Client: The target is UPF0235 protein DRQ37_01155, from a Gammaproteobacteria bacterium.

Target sequence: MTTANWYRWDGDSLLLDVLVSPRASRNQVAGIQDGRLKLRVTGAPVEGKANAAVAAYLAKEFGVSRSHVALISGSRGRKKRLAVNTPRRLPTWLPRTN

Starting minibinder: SEEEFEFDEEELERADAAYRAVRRLLRQGKVREARRVLRVFKRQSGPSDNTRQVIRFLMGVIRQVERRQRRRRRRQ

Co-folded model of the target and the binder:
Amino acid sequence: MTTANWYRWDGDSLLLDVLVSPRASRNQVAGIQDGRLKLRVTGAPVEGKANAAVAAYLAKEFGVSRSHVALISGSRGRKKRLAVNTPRRLPTWLPRTN
Amino acid sequence: SEEEFEFDEEELERADAAYRAVRRLLRQGKVREARRVLRVFKRQSGPSDNTRQVIRFLMGVIRQVERRQRRRRRRQ
Repeated sequence: MTTANWYRWDGDSLLLDVLVSPRASRNQVAGIQDGRLKLRVTGAPVEGKANAAVAAYLAKEFGVSRSHVALISGSRGRKKRLAVNTPRRLPTWLPRTN
Repeated sequence: SEEEFEFDEEELERADAAYRAVRRLLRQGKVREARRVLRVFKRQSGPSDNTRQVIRFLMGVIRQVERRQRRRRRRQ
């Protein structure tokens, strides 16, 4: 049983630890892997494009503009941390625990 | 070559450090210091799309706290 370590609130911002899988046929949440939210995104794994695709997907899922989402840490690989400021809605894949 | 993965880890480490510093200062009510951290981050960072996005994000967070501070002052 893994606790929900992949997200936390920091003031009005939600921090998400994600594992990004590019070149998918559609954008989707694909569950939890290694304590991270696995996100499948369309598009090539070219630097910058995958990051932009993740941010756009999350902005849509949380009902905010792109200016409310930022990639704030990560490696060259697939492990990223994103921040979402003041989400307008919470998607169903986000647990309602505090 | 490694240039295909153009963002370097130093850029991301700087963004992470800037985020943490700004949030810490804002929790302490030190809004002017938080703005100063963001200005330094802007000067030290290259003009990548991600850096611009981090700057927009942090500026938005700072402005939100400034609005709260102004409302508290007017009630006094």

Consultant: All the structures and binding effects here come from computation, not measurement.

Client: The first trial is F57L. Is binding increased, decreased or unchanged?

Consultant: Greatly decreased, by prediction. Phe57, in the binder's third helix, lies against target His68, Val69, Ala70, Ala83, Val84 and Asn85. Leucine keeps all but Val84, which suggests that a smaller, branched side chain cannot replace a flat ring on this patch.

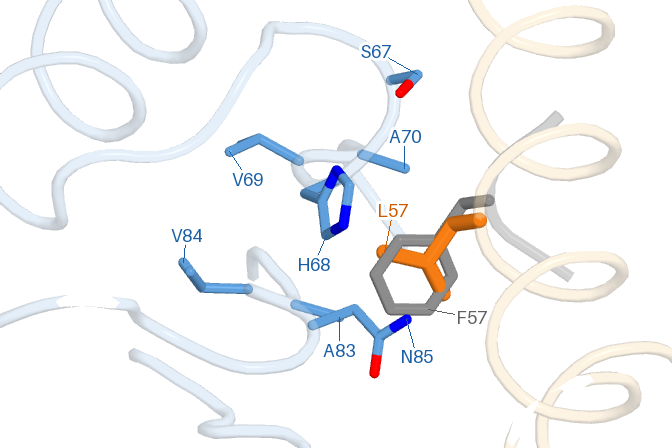
F57L beside target His68, Ala70, Val84 and Asn85, with the old side chain gray, the new one orange and target residues blue. Throughout, dashed lines are the polar contacts of just the one model drawn; the description keeps to bonds found in a majority of the models.

Client: How does F57Y bind compared with the baseline, our best design so far?

Consultant: Much more weakly, the predictions say. Tyrosine keeps phenylalanine's packing and adds hydrogen bonds to target Ser13 and, backbone to backbone, Ser67. Binder Glu3 also pairs with target Arg78. These gains don't explain the loss, though burying a hydroxyl may be costly.

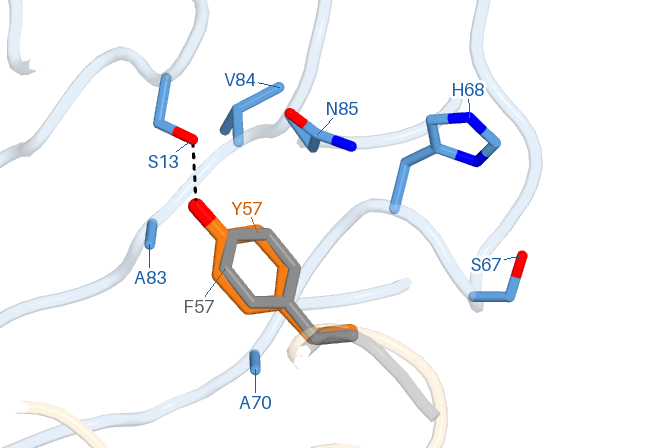
F57Y with target Ser13, Ser67, Ala70 and Asn85.

Client: Does R68D give better affinity?

Consultant: No, predicted affinity is about equal. Binder Arg68, in helix 3, forms a salt bridge with target Asp12. Aspartate puts a like charge there instead, and binder Gln64 loses its hydrogen bond to target Asn85. The bridge apparently contributes little.

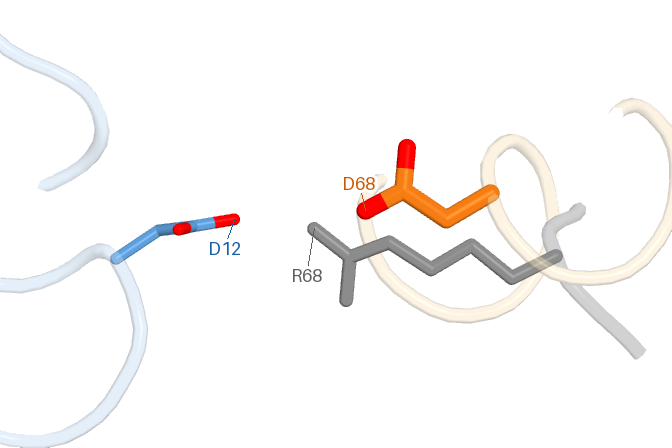
R68D with target Asp12.

Client: How would you classify the effect of Q53L+Q64D?

Consultant: As a large decrease in predicted binding. In helix 3, binder Gln53 hydrogen-bonds to the backbone of target Arg66 and Val69, which leucine cannot do and only grazes. Asp64 keeps Gln64's bond to target Asn85 but loses the one to Asp12. Either mutation could be responsible.

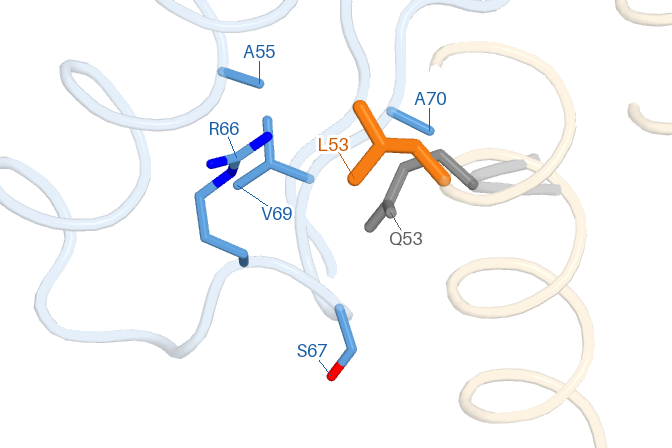
Q53L with target Arg66, Val69 and Ala70.

Client: How does R27K+Q53P compare with the baseline?

Consultant: It is expected to bind far more weakly. Lysine drops the salt bridge from Arg27, in the binder's first helix, to target Asp10. Proline gives up Gln53's hydrogen bonds, only brushes target Ala70, and may distort helix 3.

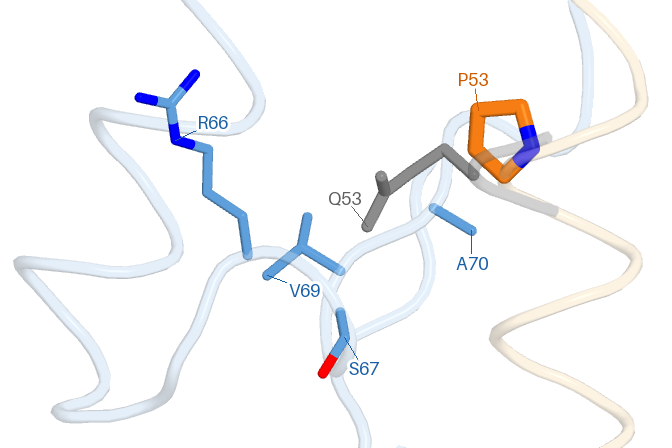
Q53P with target Arg66, Val69 and Ala70.

Client: Does R27A improve affinity?

Consultant: No, it is computed to be about equal. Alanine has no lasting target contact, so the bridge from binder Arg27 to target Asp10 looks dispensable. That points toward Q53P as the likelier problem in the previous trial.

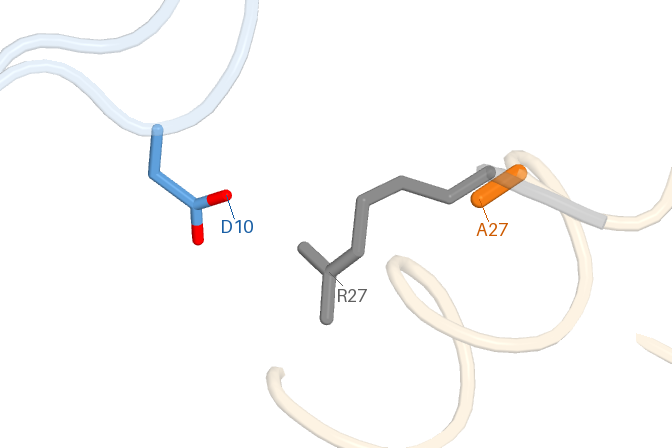
R27A with target Asp10.

Client: Does F57H increase binding, decrease it or leave it unchanged?

Consultant: It is predicted to decrease it sharply. The variant has no reliable placement on the target, so its contacts are unknown. Histidine's ring is smaller and more polar, and plausibly suits the patch around target Ala70 and Ala83 poorly.

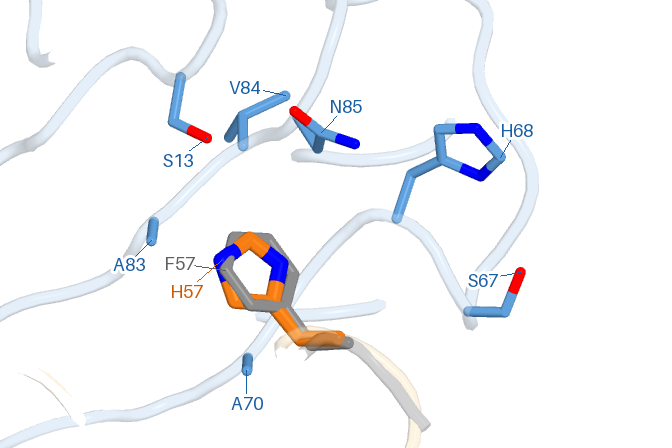
F57H laid onto the earlier design's pose, with target Ala70, Ala83 and Asn85.

Client: Describe how Y19H binds relative to the baseline.

Consultant: Far more weakly in the model, again without a trustworthy pose. Binder Tyr19, in helix 1, packs against target Leu15 and Ile72 and hydrogen-bonds to Asp10. Histidine may be too short and polar to do both jobs.

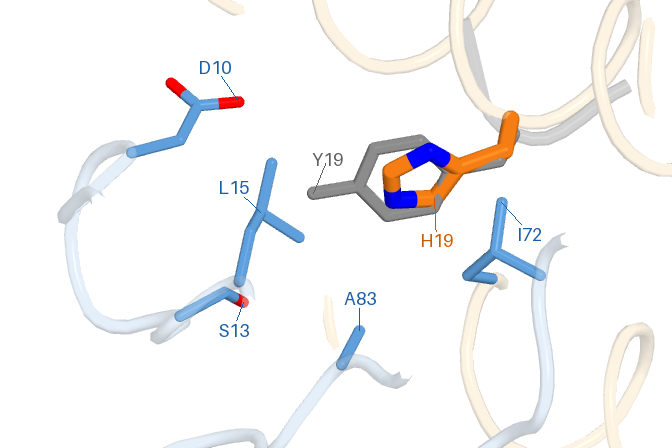
Y19H with target Asp10, Leu15 and Ile72.

Client: Is affinity better with F57Q?

Consultant: No, predicted affinity is poorer. The binder adopts a different pose, with Gln57 against target Leu15 and Ile72 instead of phenylalanine's patch. I infer that the ring helps hold the original arrangement.

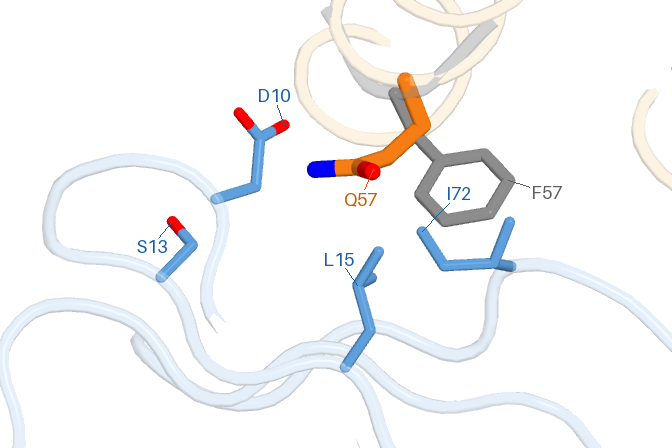
F57Q with target Leu15 and Ile72, the old binder laid onto the new pose.

Client: Which way, if any, does Q53Y+F57L move binding?

Consultant: Steeply down, by prediction, and the pose is uncertain. The binder loses both Gln53's amide and Phe57's ring. F57L alone already carries a large modelled penalty, so tyrosine's share is unknown.

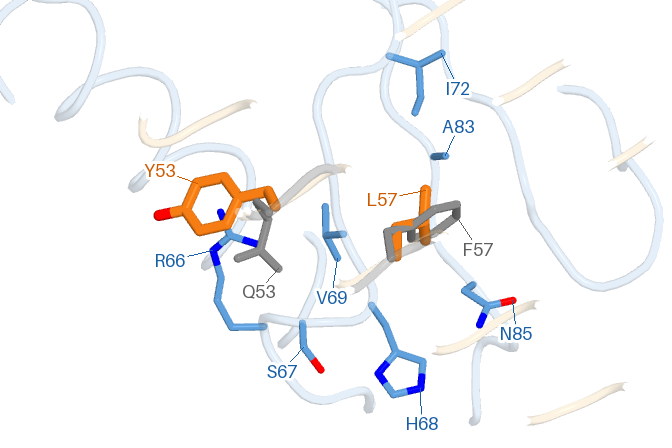
Q53Y+F57L with target Arg66, His68, Val69 and Ala83.

Client: How does F7D+N50V bind next to the baseline?

Consultant: More weakly, as computed. Phe7, in a binder loop, rests on target Glu47, Ser75 and Arg76, with a backbone hydrogen bond to Glu47. Asn50, in binder helix 3, rests on target Leu71. Neither replacement keeps a steady contact, and binder Gln53's bonds to the target backbone vanish too. The mutations' effects cannot be separated.

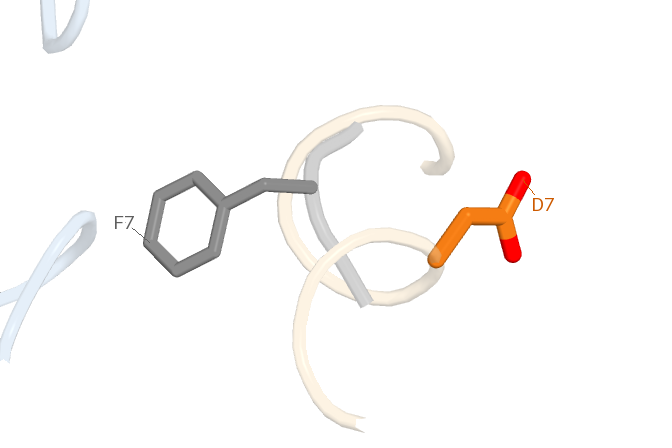
F7D, with the old binder laid onto the new pose and no target residue near enough to draw.

Client: Does R23W+Q53F raise affinity?

Consultant: No, it is predicted to be far poorer, with no dependable pose. Binder Arg23, in helix 1, engages target Asp10 through packing, a salt bridge and a hydrogen bond to its backbone. Tryptophan lacks that charge, and phenylalanine lacks Gln53's hydrogen-bonding group. Either could matter.

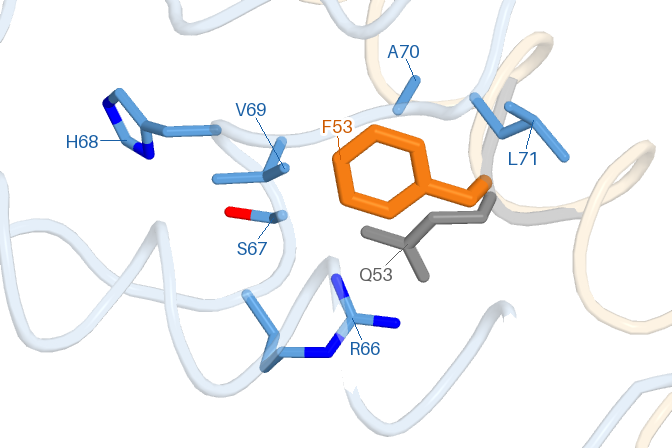
Q53F laid onto the earlier design's pose, with target Arg66, Val69 and Leu71.

Client: Classify R23N+R27K for me.

Consultant: Predicted binding is decreased. Binder Lys27 keeps a salt bridge to target Asp10 this time, but the short, neutral Asn23 hardly reaches that residue. Since Arg27 can be removed with little effect, losing Arg23 is the likelier cause.

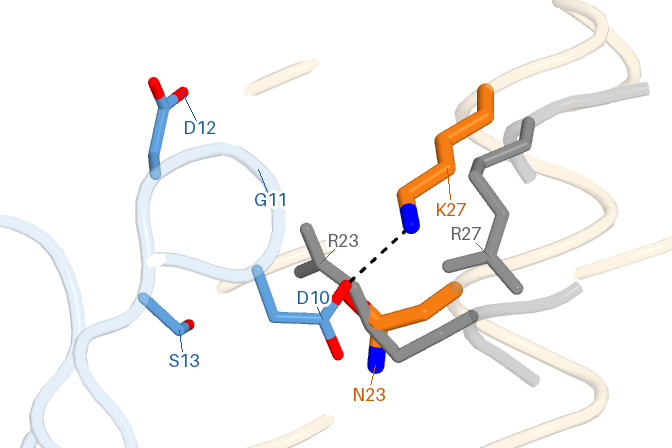
R23N+R27K with target Asp10, Gly11 and Asp12.

Client: How does E4K+N50V measure up to the baseline?

Consultant: It is modelled as binding more weakly. Binder loop residue Glu4 only skims target Glu47, and lysine has no steady contact. Val50 just brushes target Asn51 and Leu71. Binder Glu9 gains a salt bridge to target Arg76, but Gln53 again loses its bonds to the target backbone. Both N50V variants share that loss, hinting that Asn50 helps seat helix 3.

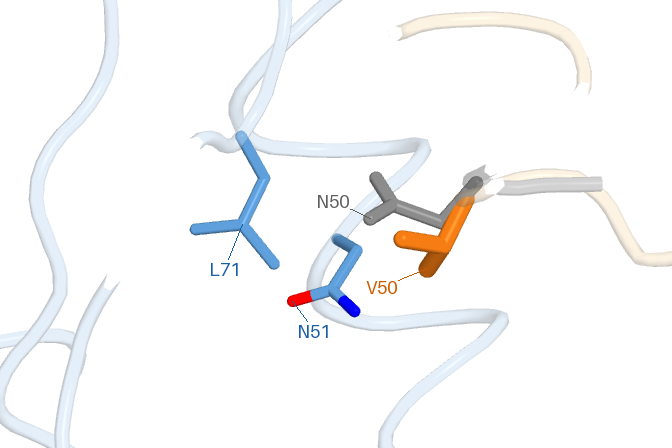
N50V with target Asn51 and Leu71.

Client: Does L12M+A15V give better affinity?

Consultant: Yes, predicted affinity is better, and this becomes the baseline. Both positions lie in binder helix 1. Leu12 touches target Leu71, Gly74 and Ser75, whereas methionine trades Gly74 for Ile72 and Ser73. Valine packs against target Ile72, which Ala15 scarcely reaches. Fuller hydrophobic coverage of this strand probably helps, though neither mutation can be credited alone.

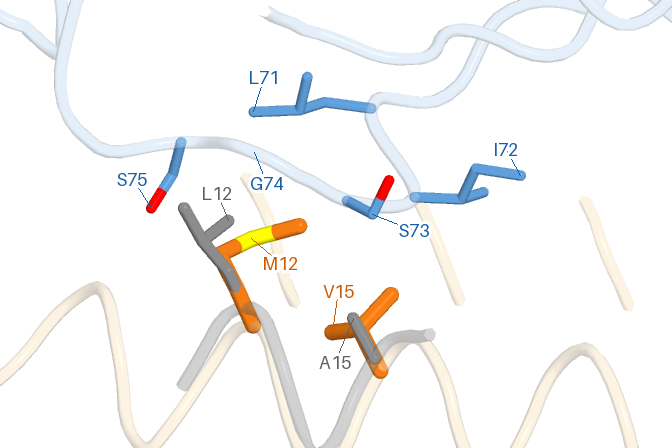
L12M+A15V with target Leu71, Ile72, Ser73 and Ser75.

Client: On that baseline, is binding increased, decreased or unchanged by Q64T?

Consultant: Increased, by prediction, so Thr64 is carried forward with Met12 and Val15. Binder Gln64 here hydrogen-bonds to target Asn85. Threonine keeps that bond and adds packing against target Asp12 and Thr86. Its compact side chain, offering a hydroxyl and a methyl, seems to fit more snugly.

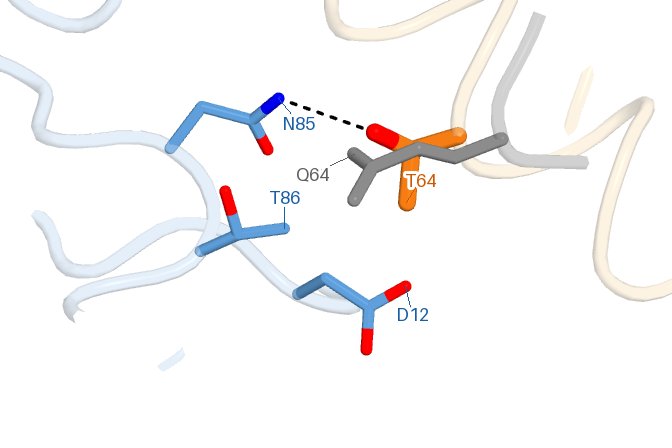
Q64T with target Asp12, Asn85 and Thr86.

Client: How does F57L bind compared with this new baseline?

Consultant: It is expected to bind much more weakly. Leucine again misses target Val84. Binder Tyr19 and Gln53 gain packing on target Ala83 and Ala70 respectively, but the hydrogen bonds from Tyr19 to target Asp10 and from Thr64 to target Asn85 disappear. The ring may help position other contacts.

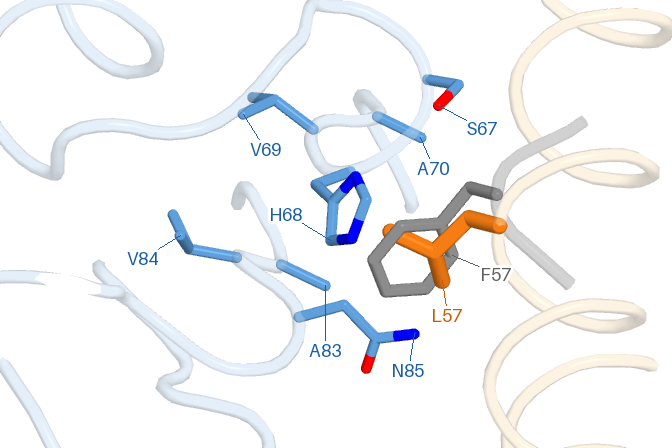
F57L with target His68, Ala70, Val84 and Asn85.

Client: Does S45A+F57L improve affinity?

Consultant: No, computed affinity is far poorer. Binder loop position 45 has no steady target contact as serine or alanine. Leu57 misses target Val84, and the same Tyr19 and Thr64 bonds go. Binder Phe5 gains packing on target Gly77 and Lys80, and Asn50 bonds to the target's Leu71 backbone, evidently without compensating. F57L alone could account for the drop.

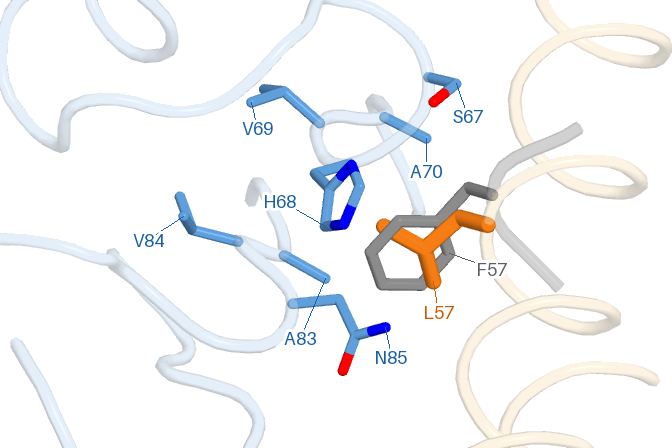
F57L with target Val69, Ala83, Val84 and Asn85.

Client: Which design is best overall?

Consultant: The one carrying L12M+A15V+Q64T, which is predicted to bind better than the start and has a confidently modelled interface.

Its sequence: SEEEFEFDEEEMERVDAAYRAVRRLLRQGKVREARRVLRVFKRQSGPSDNTRQVIRFLMGVIRTVERRQRRRRRRQ

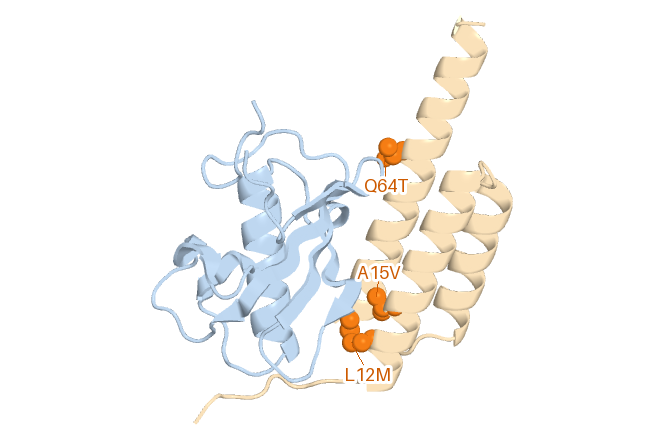
The final complex, with the target pale blue, the binder pale orange and side chains that differ from the start as orange spheres.

Client: What does this target want from a binder?

Consultant: The predictions favor phenylalanine at binder position 57, covering target His68 to Ala70 and Ala83 to Asn85. In helix 1, they favor Tyr19 spanning target Ile72 and Asp10, and the hydrophobic pair Met12 and Val15 around target Ile72. At binder position 64, they prefer a compact threonine that both packs and hydrogen-bonds to target Asn85.

They also support keeping binder Gln53 for bonding to the target backbone, Arg23 for gripping target Asp10, and Asn50 and Phe7 for packing, although these are only changed in combinations. Binder Arg27 and Arg68 each appear optional, despite their salt bridges.

The changes they disfavor are smaller or more polar residues at binder position 57, even tyrosine, histidine at 19, and combinations that cost Gln53 its hydrogen bonds.